The starting design is a 70-residue minibinder that lays its second helix across a peptidase C39-like domain-containing protein from Actinomycetes and pairs its first strand with a strand of that target. Every structure and binding effect described here is computed, not measured.

Target sequence: MACLQSLLHGWTDIRLPMRELLSLALERGCYVVEPQGKVRGLIYRPFMAWVSSHFGFACQLVENTPIQESARAVRPGQALIASVSPEIRDPGTREPRRGGHLVLVHEAHGGTVRFHNPSGYSHNADSASLPMHVFERFHAGRGILVSAPP

Starting binder: MIYRVEFEFDDQRIELEFPDLEALERAVEEIEREAREHGDVGYEEILESLMLALIDYEREERRRRERDEV

On the binder's second helix, M51, L52 and I55 cover a largely hydrophobic patch around target L22 and L26. Polar contacts flank them: binder E45 hydrogen-bonds to target H101, and binder R59 reaches target S23 and E27. On the first strand, the backbone of binder E6 hydrogen-bonds to target G37 and V39. Mutations always refer to the binder, and each mutant is built on the current lead, the best design so far.

With E45D, the binder is predicted to perform like the starting design. The shorter acid, early in the second helix, keeps the hydrogen bond to target H101 but no longer rests against that residue. The extra reach of glutamate seems dispensable, and the lead is unchanged.

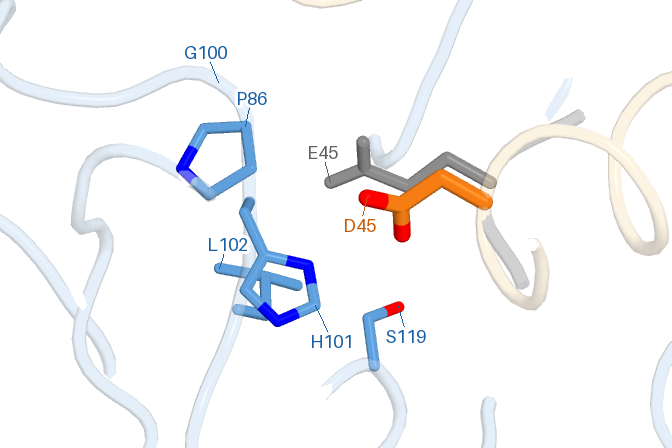
E45D near target G100, H101 and S119, with the old side chain in gray, the new one in orange and target residues in blue. Here and below, any dashes link polar atoms that lie close in one sampled model; some don't hold up in repeat predictions, and the text doesn't count them.

E6H, D11S, E32R and E44D together: a worse binder, by prediction. H6 keeps its backbone bond to target G37 but loses the one to V39. R32, on the first helix, leaves target Y121, and D44 gives up target S119, while loop position 11 stays marginal. The losses are too scattered to blame on one mutation.

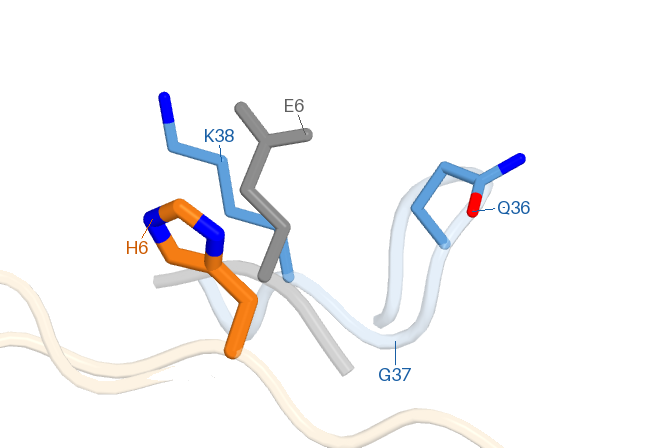
E6H beside target Q36, G37 and K38.

Next to the current lead, the mutant carrying V5A, E6R, E44R and L52M is predicted to bind worse. It cannot be placed reliably on the target, so there are no new contacts to read. The mutations touch the pairing strand, the contact with target S119 and the hydrophobic patch, any of which could matter.

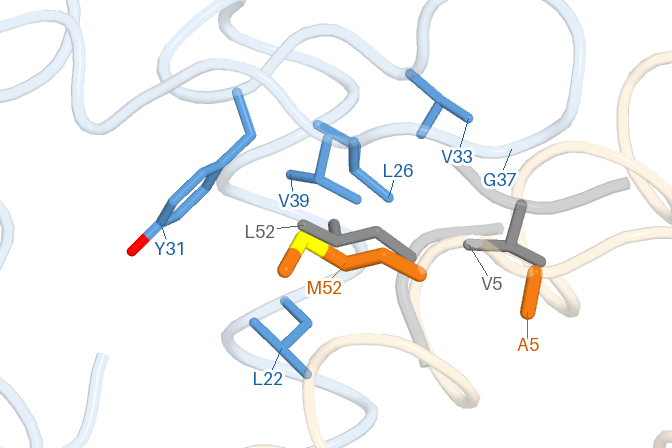
L52M and V5A with target L22, L26, Y31, G37 and V39.

The modelled interface for E32R with D56E is likely on a par with the current lead's. R32 only grazes target Y121, while E56, on the second helix, lies against target V33 as the aspartate did. The contact between binder E32 and the tyrosine appears to contribute little. Neither mutation is kept.

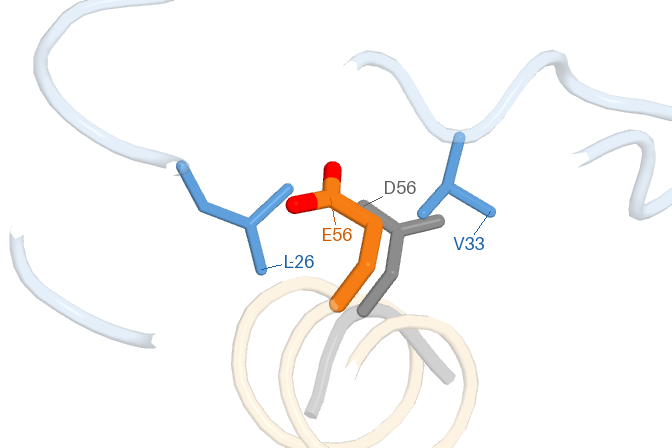
D56E beside target L26 and V33.

With V5I, E6V, E44D and A53I, the binder is expected to underperform the current lead. I53 gains contact with target G37 and V39, but strand positions 5 and 6 disengage and D44 only brushes the target. Perhaps the added bulk at 53 displaces the strand, though this mutant cannot separate the causes.

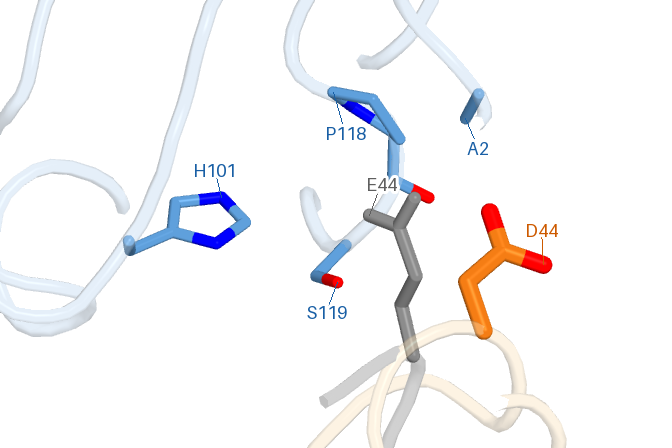
E44D near target H101, P118 and S119.

D10Y with E45A: no change in predicted binding. In the loop after the first strand, position 10 trades a salt bridge with target R97 for contact with target P86, a natural partner for an aromatic ring. A45 loses target H101. Either the changes offset each other or neither lost contact is worth much. The lead stays.

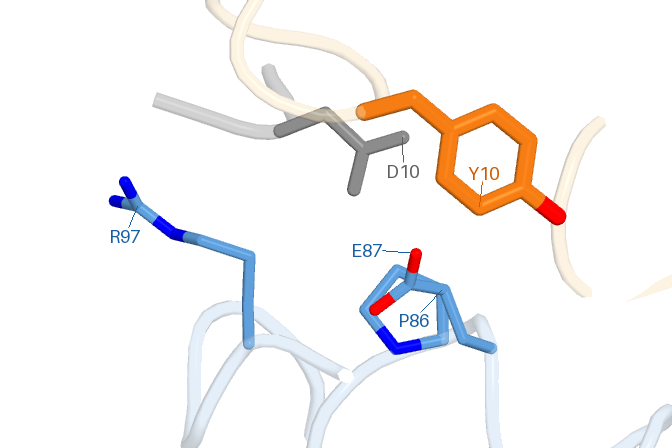
D10Y among target P86, E87 and R97.

Compared with the current lead, the L52Q mutant is predicted to bind far worse, and no dependable bound arrangement emerges. The leucine sits among target L22, L26, Y31 and V39. Glutamine is similar in size, but burying its polar amide among these side chains probably costs hydrogen bonds to water that cannot be replaced. Here a single mutation accounts for the whole effect.

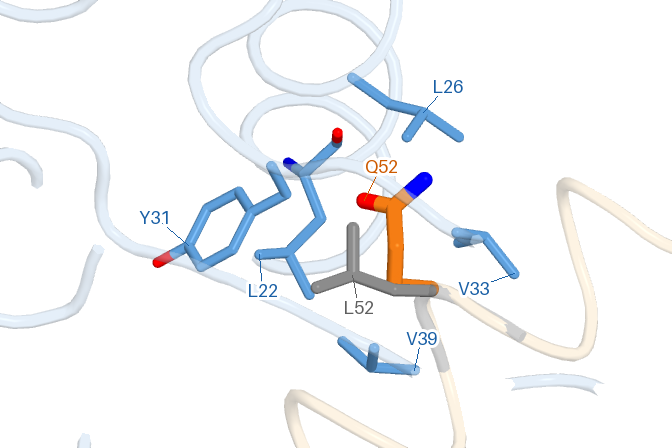
L52Q, laid onto the earlier design's pose, among target L22, L26, Y31 and V39.

The computed interface for D56H is likely better than the current lead's. Histidine touches target V33, just as aspartate did, so no new partner explains the gain. Since glutamate brought no evident benefit, a plausible inference is that a mostly neutral ring suits this hydrophobic edge better than an acid. D56H is carried forward.

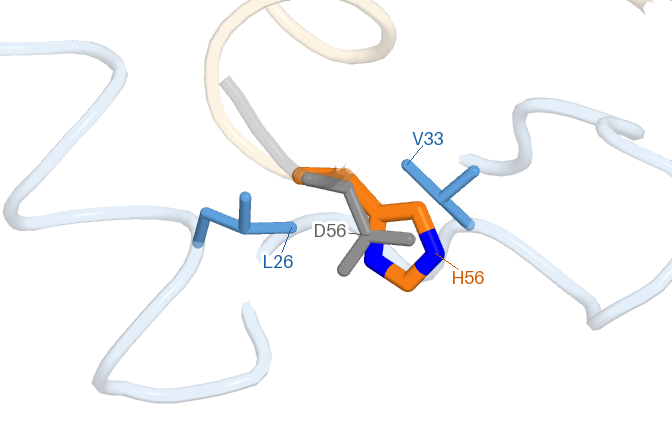
D56H beside target L26 and V33.

With E44D alone, the binder is predicted to match the current lead. Both acids, near the start of the second helix, lie against target S119. Shortening the side chain changes little in this setting, so the mutation is set aside.

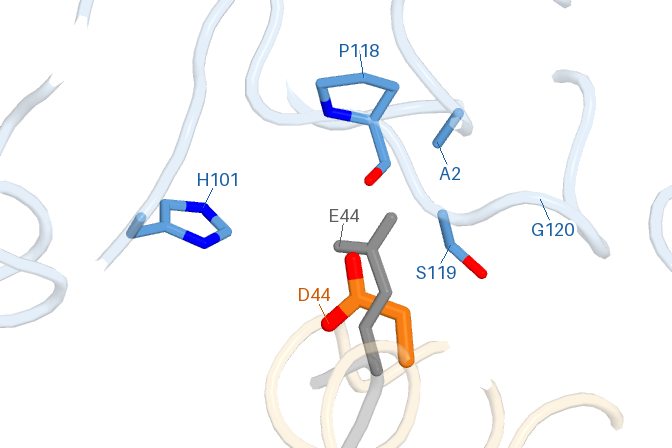
E44D near target H101, P118, S119 and G120.

R36Q, E44F, E48T and M51E in combination: a weaker predicted binder. F44 spreads over target S119, G120 and Y121, and E51 forms a salt bridge with target R19 and a hydrogen bond to Y121. However, Q36 on the binder's first helix leaves that tyrosine, T48 hardly reaches the target, and binder L52 slips off target L26. The new contacts may not repay a disturbed hydrophobic patch.

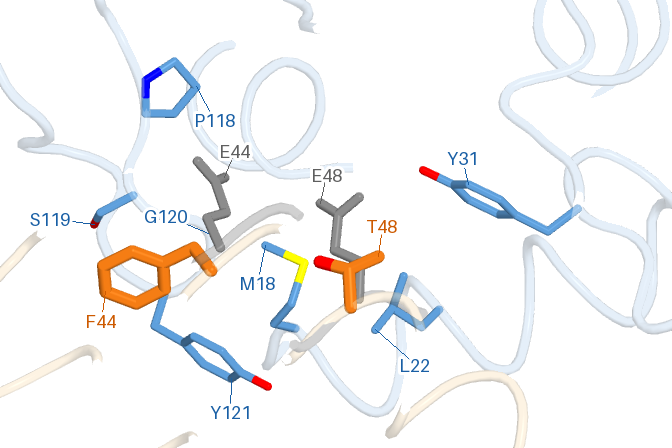
E44F and E48T with target L22, Y31, S119, G120 and Y121.

Against the current lead, the V5D and L54F mutant is expected to bind less well. F54, on the second helix, gains contact with target R19, while D5 stays as marginal as the valine was. Nearby, binder E6 loses its backbone bond to target V39, and binder D10 its salt bridge. Aspartate is a poor strand former, which could explain the loosening, although F54 may share responsibility.

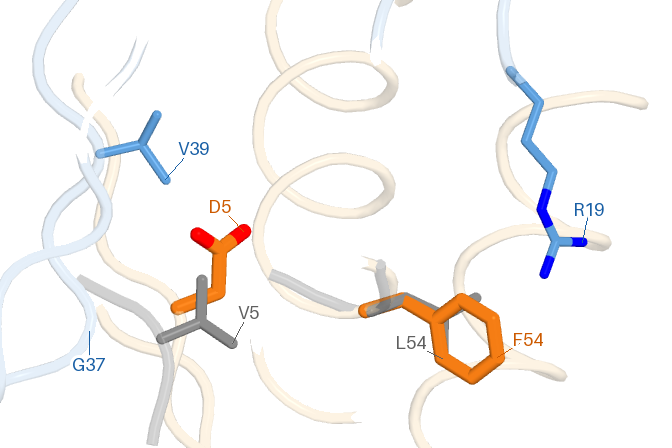
V5D and L54F with target R19, G37 and V39.

The modelled interface for E32A, E37R, H38T and V41T is likely equal to the current lead's. Binder positions 37 and 38, on the first helix, make no lasting contact before or after. A32 drops target Y121, again at no apparent cost, and loop residue T41 meets target H101 as the similarly shaped valine did. Nothing is adopted.

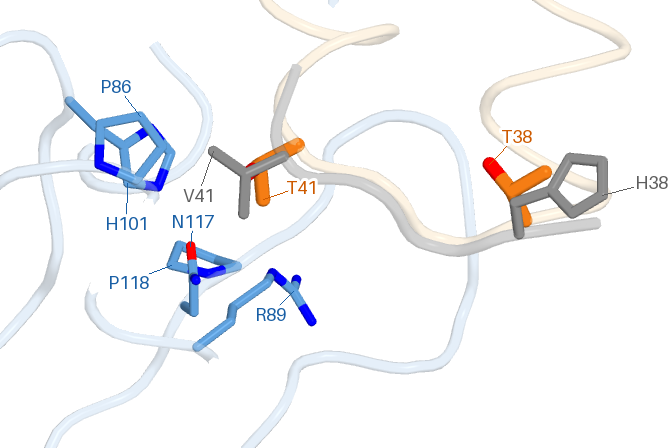
V41T and H38T with target R89, H101, N117 and P118.

With H38S and L52Y, the binder is predicted to fall short of the current lead. Position 38 remains away from the target. Y52 keeps the leucine's partners and adds target A25, yet touching more does not mean fitting better. Because position 38 tolerated threonine, the likelier culprit is the tyrosine, whose large ring and hydroxyl may suit this site poorly.

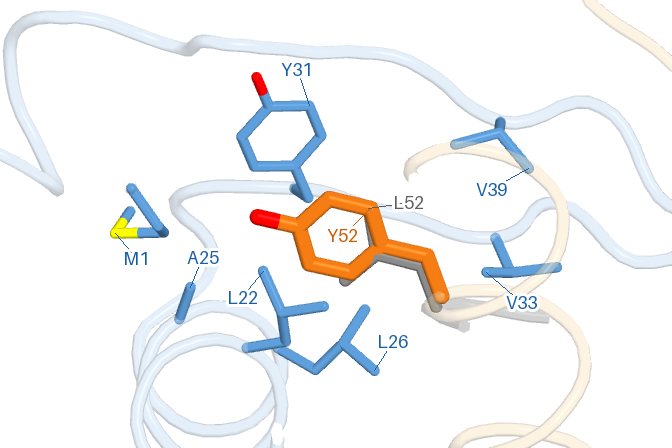
L52Y among target L22, A25, L26, Y31 and V39.

E32L, S49L, Y57R and R59D as a set: a far worse binder in the prediction, with no trustworthy placement on the target. R59, late in the second helix, had hydrogen-bonded to target S23, and an aspartate there would put negative charge near target E27. L49 might also crowd target V39. These are only hypotheses, since the four mutations arrive together.

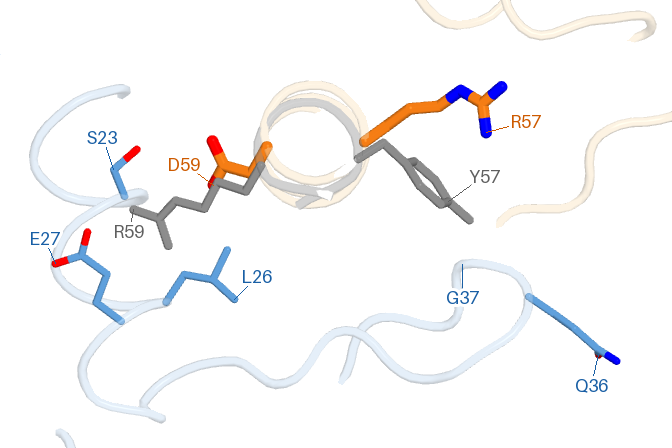
R59D and Y57R with target S23, E27, Q36 and G37.

Beside the current lead, the mutant with E6I, D10M, A35I and V41T is predicted to bind better. I6 preserves the backbone pairing and extends its contact from target K38 to Q36 and G37. M10 exchanges the salt bridge for a broader fit against target P86, E87 and R97. I35, on the first helix, settles against target Y121, and T41 hydrogen-bonds to target R89. Isoleucine favors strands, but so does valine, which lost the pairing in an earlier combination, so that alone is no explanation. All four are carried forward and share the credit.

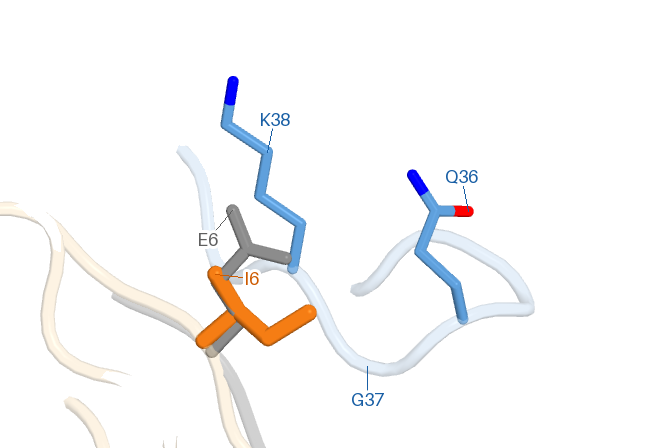
E6I beside target Q36, G37 and K38.

The computed interface for E32D, R36V, S49D and R59Q is likely worse than the current lead's. Q59 loses the arginine's hydrogen bonds to target S23 and its salt bridge with target E27, as might be expected of a shorter, neutral side chain. Binder D32 and V36 both lose target Y121, and D49 sets a charge against hydrophobic target V39. Several of these could contribute.

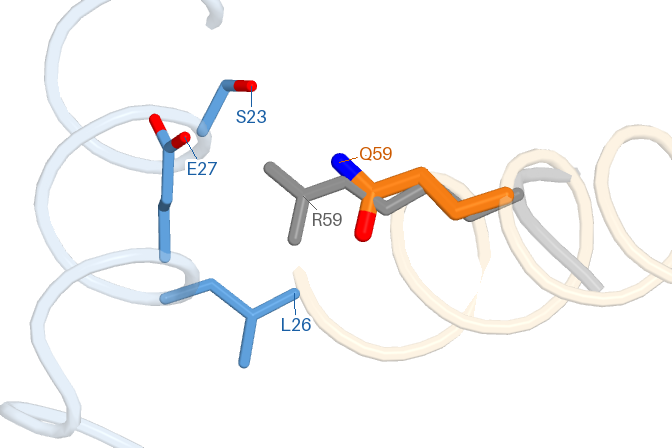
R59Q near target S23, L26 and E27.

With I31Q and E44D, the binder is predicted to outperform the current lead. Position 31, on the first helix, has no stable target contact either way. D44 now hydrogen-bonds to target H101 and S119 and rests against P118, while binder F9 and M10 gain contacts with target P86 and R97, respectively, and T41 loses target R89. E44D was neutral on its own earlier, so its new role may depend on the intervening mutations or on Q31 subtly shifting the fold. Both are kept.

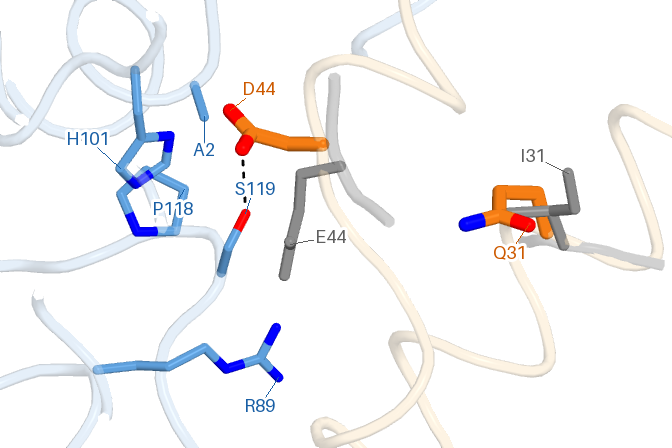
E44D and I31Q with target R89, H101, P118 and S119.

I35A plus E45Q: poorer predicted binding. Position 35 is no longer in steady touch with the target in the current lead, and alanine does not change that. Q45 loses the hydrogen bond to target H101 and merely skims G100. That loss may matter, but E45A was tolerated in an earlier pair, so an effect of I35A on the binder's own fold is also possible.

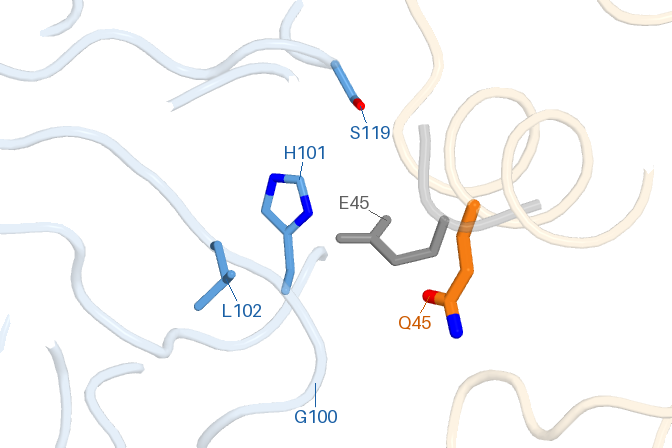
E45Q near target G100, H101 and S119.

The best design overall carries E6I, D10M, I31Q, A35I, V41T, E44D and D56H. It is predicted to bind far better than the starting design, and its interface is modelled with confidence.

Final binder: MIYRVIFEFMDQRIELEFPDLEALERAVEEQEREIREHGDTGYDEILESLMLALIHYEREERRRRERDEV

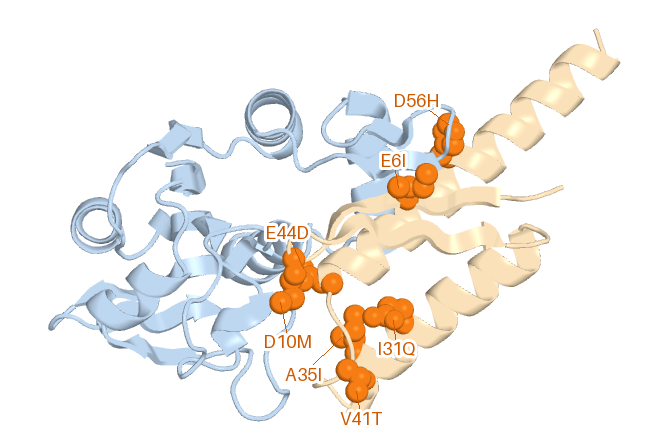
The whole final complex, with the target in pale blue, the binder in pale orange and side chains that differ from the start as orange spheres.

The predictions favor, above all, a helix that covers target L22, L26, Y31 and V39 with well-fitted hydrophobic side chains. Leucine at binder position 52 is the best-supported requirement, with M51 and I55 alongside it. At position 56, histidine is preferred to an acid against target V33.

Around that center, the favored design has arginine at 59 for target S23 and E27, glutamate at 48 for target Y31 and the M1 backbone, and acids at 44 and 45 by target H101, with D44 also engaging S119. Its first strand pairs with target G37 and V39 through I6, while F9 and M10 cover target P86. Support for most of these choices comes from combined mutations and is less certain.

The predictions argue against a polar side chain at 52, and probably a bulky aromatic there. They also caution against changes that loosen the strand pairing or remove the arginine at 59. Binder positions 32, 37 and 38 appear tolerant, and an added contact seems to be worth little if the hydrophobic center or the paired strand suffers for it.